Fitting a nanobody to the helical face of a YppE family protein

The surface this nanobody covers is built from helices, with hydrophobic side chains lying among polar and charged ones. It belongs to the target, a YppE family protein from Peribacillus tepidiphilus. All structures and binding effects here are computed predictions, not laboratory measurements.

Target sequence: MDYENVRSATNDLIRLNNRCNEIFEETRRNDKEPDFYQQVKPFADEVQGTSEKWLELMGNWIKKENPRYIHLIQCIQTVENLNMIAVQAFYPKTSYNRFKSHYQSVDFQLKNILKHVSDCVHGN

Starting nanobody: QVQLQESGGGLVQAGGSLRLSCAASGTSVSRNIMGWYRQAPGKEREFVATISKLGIIVYADSVKGRFTISRDNAKNTVYLQMNSLKPEDTAVYYCAVFEFTEGGDPDALAYWGQGTQVTVSS

Modelled complex:
């Protein structure tokens, strides 16, 4: 039960991270400054709220299960990177290489967490 | 070379307050995740609080509402204000910095201070 909540919330963040990348690709094609209140803020607020809930779930799960390969510090960094790129994705001036590096790092970490959450269920 | 120096520990009566300081050199408190951990005798080191680069703050449940983490970027210093202290808060308190490479490495380099003793008497 606890692992299903963590797993579901982690998948939500993977989907939001993928949405960040889609927005970024669209921004680069259109080369237009965003409307902050109509475009940036609603998405950024969704990412912030969802990632805060995920971080709370991860903190509780890590304390309860004491997993070997998942540390709270990495979860905090992942949330920070995701919230940063959720805003940066809308701006044409954002560095392609830096954006992609953060996007890929978030994707890697979230998928790694999914894997180890499944392993803890099986007694790994 | 990264160095962290804690100060502000001591003996205090239950219900009292202490403010711990962590002066950093060789790293930036504003560009890294900074944290406080503690270790009581015979127990494992436990998480107390962190503050991230963007100001995301996390507390352990046992200290939430009583402790406040903050930083002063100009002094390159992190603080832990501890109010309503209890005997179970007695521990050596450690400052930590967690350095991530920008956008690349999922693992942090962790650096620790020497610790400062906090003793809360009944």
């Amino acid at each position: 039960m606890d692992y299903e909540n963590v797993r579901s919330a982690t998948n939500d963040l993977i989907r939001l991270n993928n949405r960040c990348n889609e927005i970024f690709e669209e921004t680069r094609r259109n080369d237009k400054e965003p409307d902050f209140y109509q475009q940036v803020k609603p998405f950024a607020d969704e990412v912030q709220g969802t990632s805060e809930k995920w971080l709370e779930l991860m903190g509780n799960w890590i304390k309860k299960e004491n997993p070997r390969y998942i540390h709270l510090i990495q979860c905090i960094q992942t949330v920070e990177n995701l919230n940063m790129i959720a805003v940066q994705a809308f701006y044409p001036k954002t560095s392609y290489n830096r954006f992609k590096s953060h996007y890929q790092s978030v994707d890697f970490q979230l998928k790694n967490i999914l894997k180890h959450v499944s392993d803890c269920v099986h007694g790994n | 070379q990264v160095q962290l120096q804690e100060s502000g520990g001591g003996l205090v009566q239950a219900g009292g307050s202490l403010r711990l300081s962590c002066a950093a050199s060789g790293t930036s408190v504003s560009r890294n995740i900074m944290g406080w951990y503690r270790q009581a005798p015979g127990k494992e080191r436990e998480f107390v609080a962190t503050i991230s680069k963007l100001g995301i703050i996390v507390y352990a449940d046992s200290v939430k509402g009583r402790f406040t983490i903050s930083r002063d970027n100009a002094k390159n210093t992190v603080y832990l204000q501890m109010n309503s202290l209890k005997p179970e808060d007695t521990a050596v308190y450690y400052c930590a910095v967690f350095e991530f490479t920008e956008g690349g490495d999922p693992d942090a380099l962790a650096y620790w201070g020497q610790g400062t003793q906090v003793t809360v008497s009944s």

Numbering runs sequentially along each chain, without an antibody scheme. Every replacement is in the binder, whose three variable loops are CDR1, CDR2 and CDR3. Initially, CDR1 rests on target Ile73, Ile76 and Gln77, CDR2 gathers around target Ile76 and Glu80, and CDR3 stretches from target Ile73 to Arg98. This design is the first running best.

Trial 1. Problem: What is the predicted binding outcome of Leu54Met + Phe100His? Solution: A reduction. In CDR2, methionine keeps leucine's packing and backbone hydrogen bond to target Glu80. In CDR3, phenylalanine lies against target Ile73 and Gln77, whereas histidine only grazes Gln77. The pose shifts, and lost hydrophobic contact is a plausible cost.

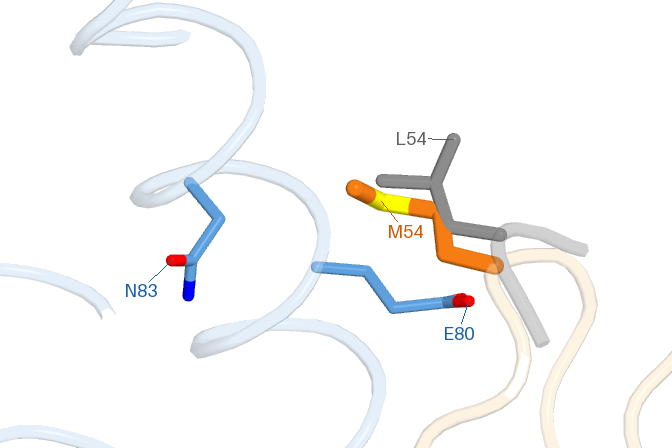
Leu54Met beside target Glu80 and Asn83, with the old side chain gray, the new one orange and target residues blue. The close-ups each come from a single predicted structure, whose polar contacts are dashed; only those that persist from model to model count as bonds in the text.

Trial 2. Problem: In modelled binding, is Ser52Ala + Phe100His an improvement or a regression over the running best? Solution: A regression. Alanine lacks serine's hydroxyl, and this CDR2 position loses its hydrogen bond to target Glu80. Histidine again gives up the packing on target Ile73 and Gln77. Either loss could matter.

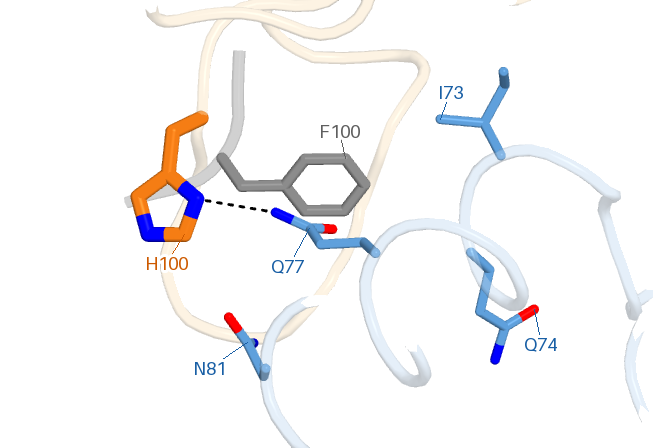
Phe100His with target Ile73, Gln74, Gln77 and Asn81.

Trial 3. Problem: How does Leu54Val + Phe100Tyr + Gly103Asn + Gly104Ser alter the predicted interaction? Solution: It is greatly diminished. Leu54 and Phe100 originally pack against the target, while both CDR3 glycines skim target Ser105. The variant has no reliable pose, so its contacts cannot explain the drop.

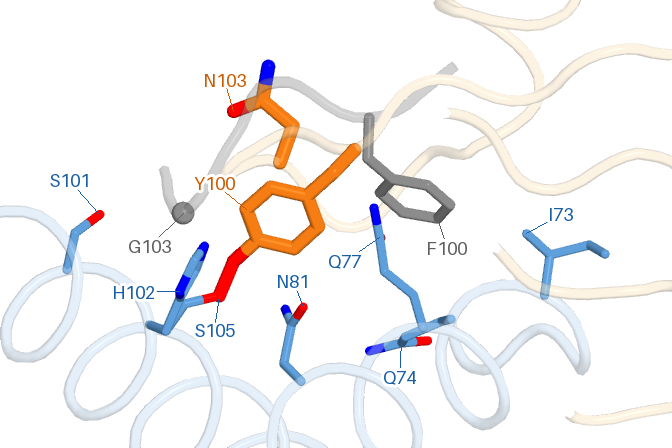
Phe100Tyr + Gly103Asn with target Ile73, Gln77, Ser101 and Ser105.

Trial 4. Problem: What does Leu54Phe + Phe100Leu + Gly103Thr + Ala108Gly do to computed binding? Solution: It brings a large reduction. Phe54 adds contact with target Met84, Leu100 retains target Ile73 and Gln77, and position 108 stays unengaged. The backbones of binder Thr103 and Thr101 even gain hydrogen bonds to target Ser105 and Gln77, respectively. These contacts leave the loss unexplained.

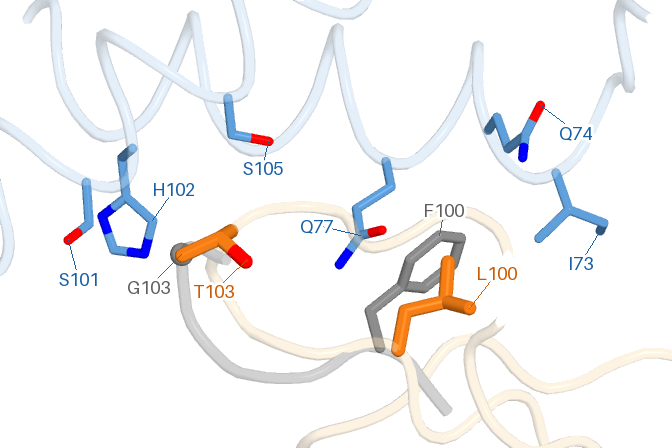
Gly103Thr + Phe100Leu with target Ile73, Gln77, Ser101 and Ser105.

Trial 5. Problem: Is Val58Pro + Phe100Trp a step forward or back in predicted binding? Solution: A long step back. Val58 in CDR2 normally meets target Ile76, and Phe100 meets target Ile73 and Gln77. The variant cannot be placed with confidence. Proline may distort the backbone, or tryptophan may be too bulky.

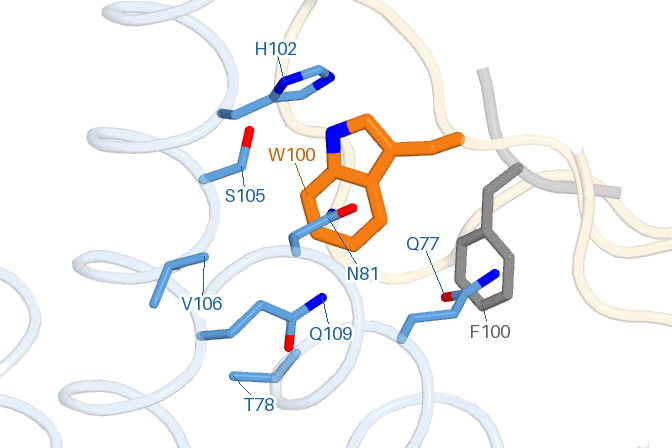
Phe100Trp with target Gln77, Thr78, Asn81 and Ser105.

Trial 6. Problem: How does Ile33Leu + Asp105Gly affect the modelled interaction? Solution: It is enhanced, making this the running best. Leu33 in CDR1 keeps target Ile73 and Ile76 but releases Gln77. Binder Asp105 has no stable partner, while its glycine successor brushes target Ser105, and neighbouring binder Gly104 gains a backbone hydrogen bond to target Asn81. Added flexibility may help CDR3 settle, though neither replacement is tested alone.

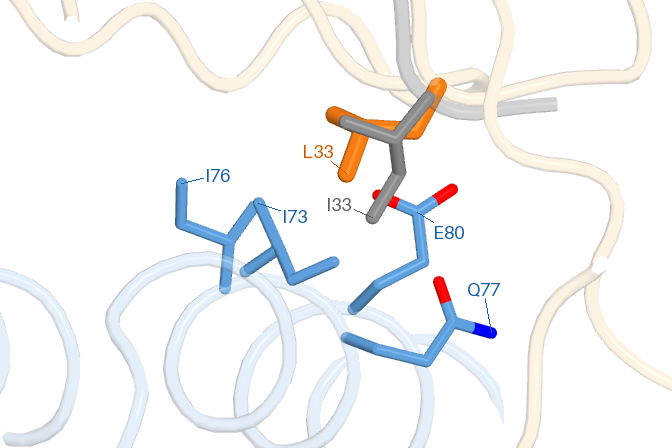
Ile33Leu with target Ile73, Ile76, Gln77 and Glu80.

Trial 7. Problem: What binding outcome is expected from Thr50Val + Lys53His + Leu54Gln + Gly103Arg? Solution: A steep reduction. In the running best, Thr50 rests on target Ile76, the backbones of Lys53 and Leu54 bond to target Glu80, and that of Gly103 bonds to target Ser101. Changing all four leaves no trustworthy pose and no identifiable culprit.

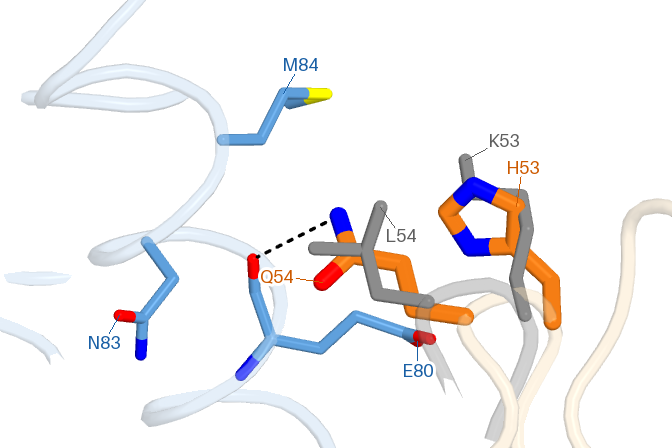
Leu54Gln + Lys53His with target Glu80, Asn83 and Met84.

Trial 8. Problem: Does Ser52Thr + Pro106Leu improve or worsen predicted binding? Solution: It improves it greatly, and both replacements carry forward. Threonine keeps the hydrogen bond to target Glu80 and, with an extra methyl group, adds packing. In CDR3, proline only skims target Gln74 and Gln109, whereas leucine nestles against both and Gln77. Its backbone, which has the amide hydrogen proline lacks, also bonds to Gln74. Elsewhere, binder Ile56 gains target Asn83 and binder Gly104 bonds to target His102, while binder Val58 leaves target Leu55.

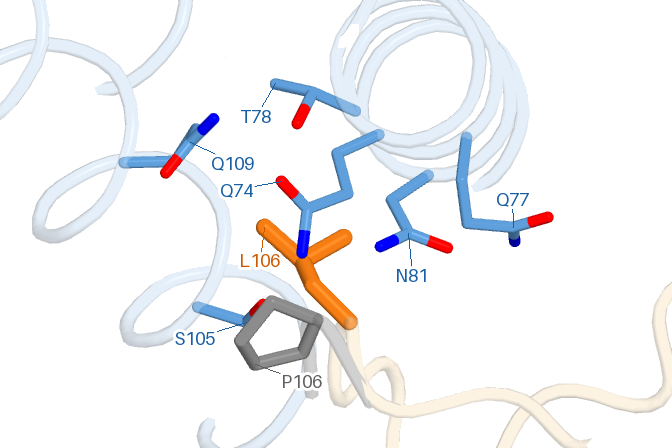
Pro106Leu with target Gln74, Gln77 and Gln109.

Trial 9. Problem: How does Leu54His + Phe100Tyr change the computed interaction? Solution: It is sharply diminished. Leu54 covers target Glu80, Asn83 and Met84 in the running best, and Phe100 leans on target Gln77. Both replacements add polarity, which may suit these sites poorly, but no dependable pose emerges to check that.

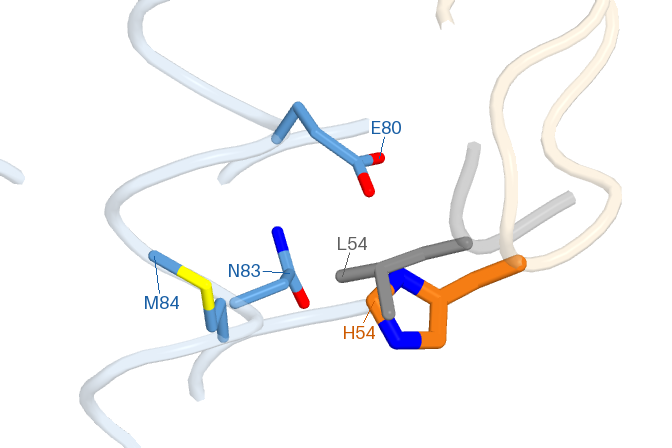
Leu54His with target Glu80, Asn83 and Met84.

Trial 10. Problem: What is the modelled binding outcome of Leu33Ile + Lys53Pro + Gly103Asn + Ala108Tyr? Solution: An improvement, and a new running best. Tyr108 in CDR3 reaches target Ile73 and Gln74, where alanine has no lasting contact, and binder Phe100 also gains Gln74. Ile33 trades target Ile76 for Gln77, Asn103 preserves the backbone bond to target Ser101, and Pro53 forfeits one to target Glu80. The added aromatic packing may outweigh that loss.

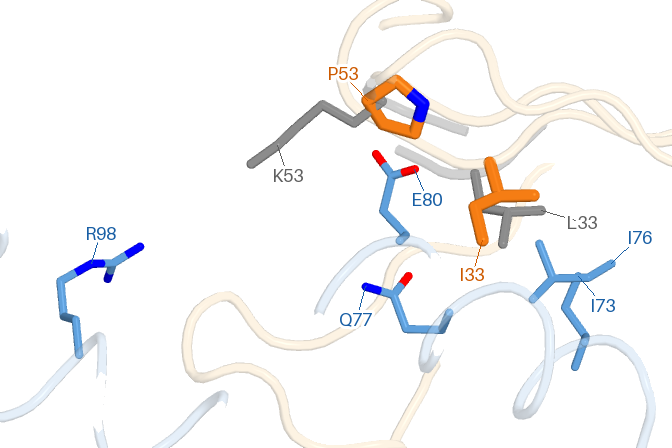
Leu33Ile + Lys53Pro with target Ile73, Ile76, Gln77 and Glu80.

Trial 11. Problem: For predicted binding, is Thr50Ile + Leu106Phe an improvement or a regression? Solution: A regression. Position 50 still sits on target Ile76, and Phe106 adds target Thr78 and Ser105 to leucine's partners, but binder Ile56 loses target Asn83. The contacts offer no clear cause.

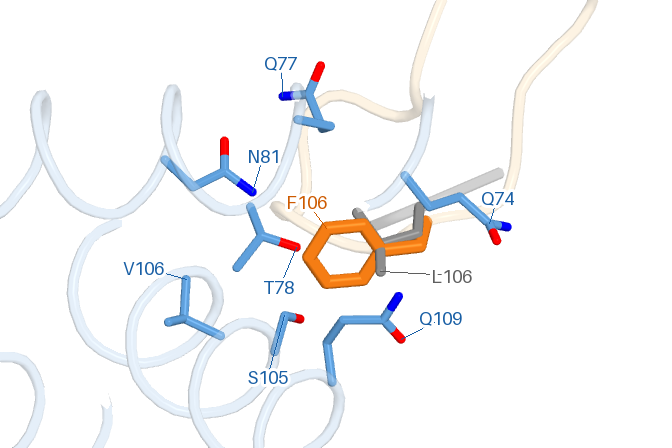
Leu106Phe with target Gln74, Gln77, Thr78, Ser105 and Gln109.

Trial 12. Problem: How is Ile33Val + Phe100Tyr expected to alter the interaction? Solution: It is diminished. The shorter valine scarcely reaches target Ile73 and Gln77. Tyr100 hydrogen-bonds to the backbone of target Ile73 but stops packing on Ile73 and Gln74, and binder Tyr108 loses Gln74 too. The new bond apparently cannot repay the lost packing.

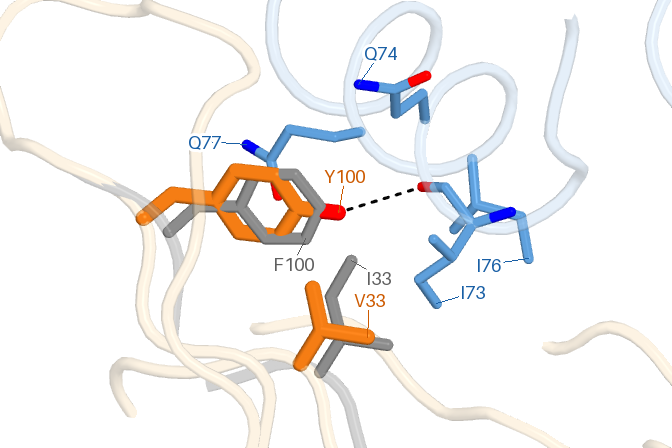
Phe100Tyr + Ile33Val with target Ile73, Gln74, Ile76 and Gln77.

Trial 13. Problem: What follows for computed binding from Pro53Val + Ile56Val? Solution: A reduction. Val53 restores a backbone hydrogen bond to target Glu80, but Val56 gives up isoleucine's hold on target Val79 and Asn83. Reach at this CDR2 position may matter more than the recovered bond.

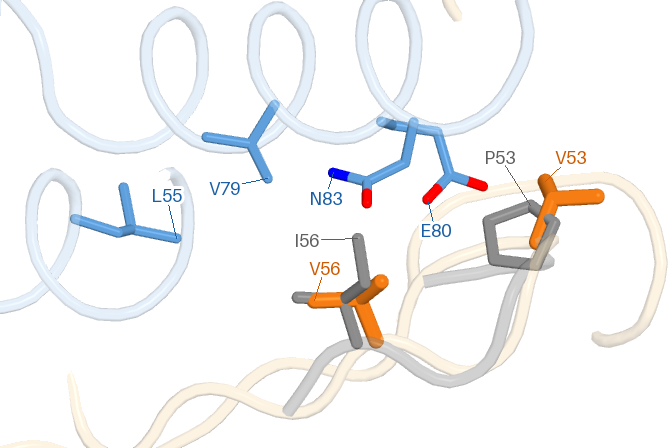
Ile56Val + Pro53Val with target Leu55, Val79, Glu80 and Asn83.

Trial 14. Problem: Is Leu54Trp + Ile56Trp predicted to bind better or worse than the running best? Solution: Far worse. Both tryptophans keep the old contacts, with Trp54 extending to target Val87 and Trp56 to target Gln48, Ser51 and Glu52. Binder Phe100, however, loses target Gln74. The bulk may disturb the overall fit, though the contacts hardly explain so large a fall.

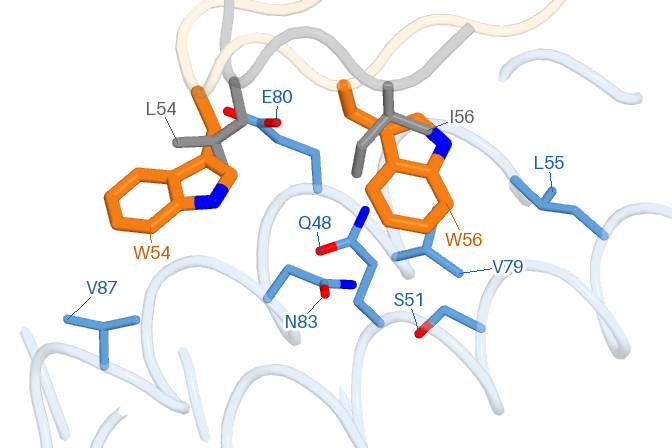
Ile56Trp + Leu54Trp with target Gln48, Ser51, Val79, Asn83 and Val87.

Trial 15. Problem: How does Pro53Arg + Leu54Tyr + Gly104Thr + Leu106Ser alter the modelled interaction? Solution: It is greatly diminished. Arg53 gains a backbone bond to target Glu80 as Tyr54 loses one. Thr104 drops the bonds to target Asn81 and Ser105, Ser106 abandons the target's glutamines, and binder Ile56 and Phe100 shed packing. A loosened CDR3 is a likely contributor.

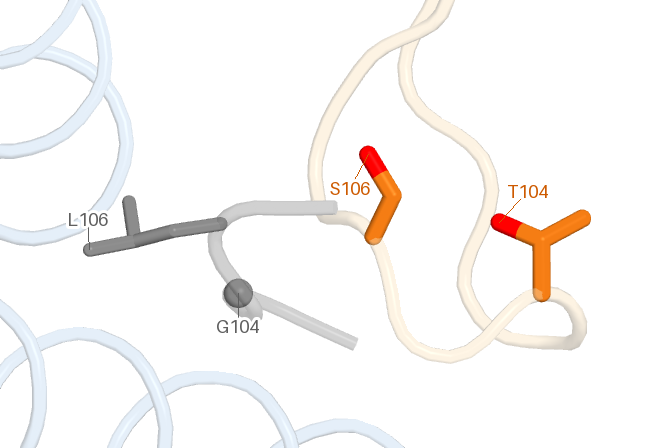
Leu106Ser + Gly104Thr, with the old binder laid onto the new pose.

Trial 16. Problem: What is the predicted binding outcome of Ile33Thr + Thr52Lys + Pro53Arg + Glu102Lys? Solution: A large reduction, with no credible pose. In the running best, Ile33 packs on target Ile73 and Gln77, Thr52 bonds to target Glu80, and the Glu102 backbone bonds to target Arg98. Crowding near Glu80 or repulsion from Arg98 is possible, but speculative.

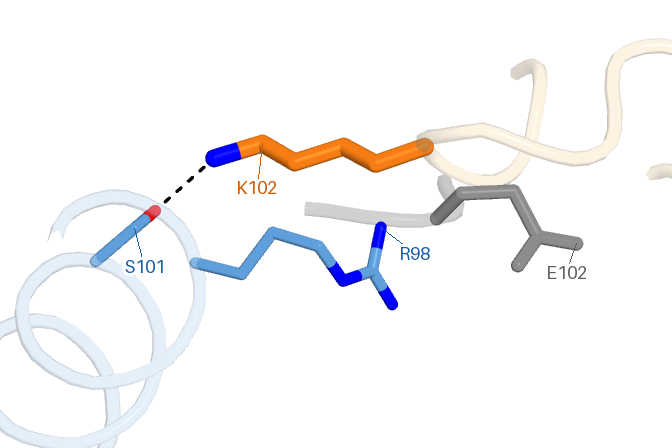
Glu102Lys with target Arg98 and Ser101.

Trial 17. Problem: Is Phe100Leu + Leu106Pro an advance or a regression in computed binding? Solution: A regression. Leu100 holds target Gln77 but loses Ile73 and Gln74. Pro106 surrenders leucine's packing and backbone bond to target Gln74. Binder Pro53 gains packing on target Glu80, but binder Ile33 and Gly104 lose target Ile73 and Asn81, respectively, suggesting a wider loosening.

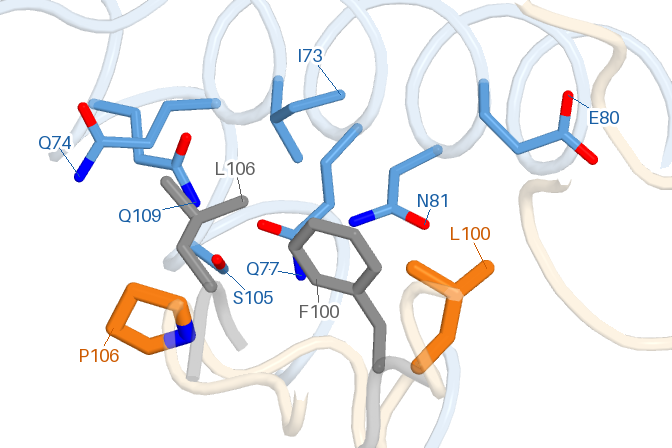
Leu106Pro + Phe100Leu with target Ile73, Gln74, Gln77 and Gln109.

Trial 18. Problem: How does Thr50Trp + Phe100Tyr affect the predicted interaction? Solution: It is severely diminished, and the binder's placement becomes uncertain. Thr50 normally fits against target Ile76, and Phe100 against target Ile73, Gln74 and Gln77. There may be too little room for the larger side chains.

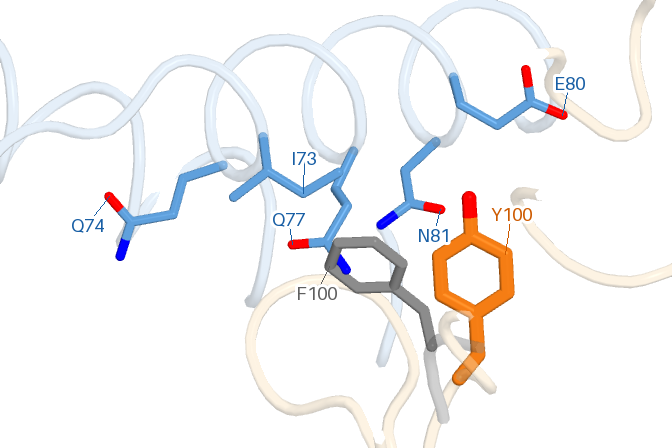
Phe100Tyr with target Ile73, Gln74, Gln77, Glu80 and Asn81.

The overall best is the design from trial 10, predicted to bind far better than the start. It carries Ser52Thr + Lys53Pro + Gly103Asn + Asp105Gly + Pro106Leu + Ala108Tyr, with position 33 back at isoleucine.

Final sequence: QVQLQESGGGLVQAGGSLRLSCAASGTSVSRNIMGWYRQAPGKEREFVATITPLGIIVYADSVKGRFTISRDNAKNTVYLQMNSLKPEDTAVYYCAVFEFTENGGLDYLAYWGQGTQVTVSS

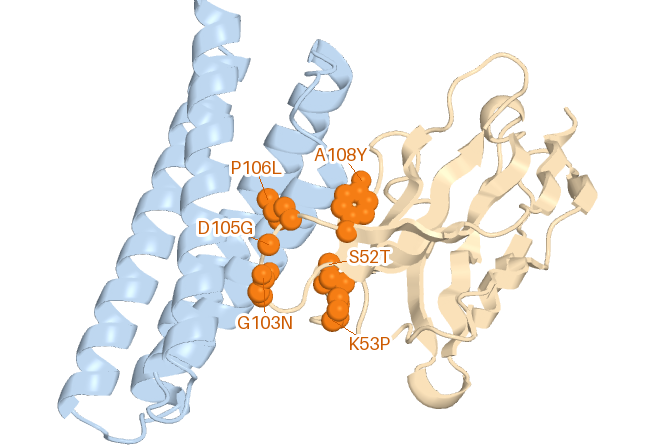
The final complex, with the target pale blue, the binder pale orange and side chains that differ from the start as orange spheres.

What does this target want? Because replacements always come in groups, individual preferences are inferences. Around target Ile73, Gln74 and Gln77, the predictions favor hydrophobic cover from the binder: isoleucine or leucine at 33, and the rings of Phe98, Phe100 and Tyr108. They also favor leucine at binder position 106, against the target's glutamines, and a CDR3 whose backbone at 102 to 104 bonds to target Arg98, Ser101, Asn81 and Ser105, probably helped by binder glycines at 104 and 105.

In CDR2, the predictions favor moderate size: Thr52 offering a hydroxyl to target Glu80, Leu54 and Ile56 spanning target Val79, Glu80, Asn83 and Met84, and Thr50 and Val58 on target Ile76. From the binder's framework, Phe47 covers target Leu72 and Lys64 forms a salt bridge with target Glu56.

On the binder, the predictions argue against replacing Leu54 or Phe100, shortening Ile33 or Ile56, exchanging Gly104 or Leu106, and introducing tryptophan at the sites tried. Touching more of this surface does not by itself improve modelled binding.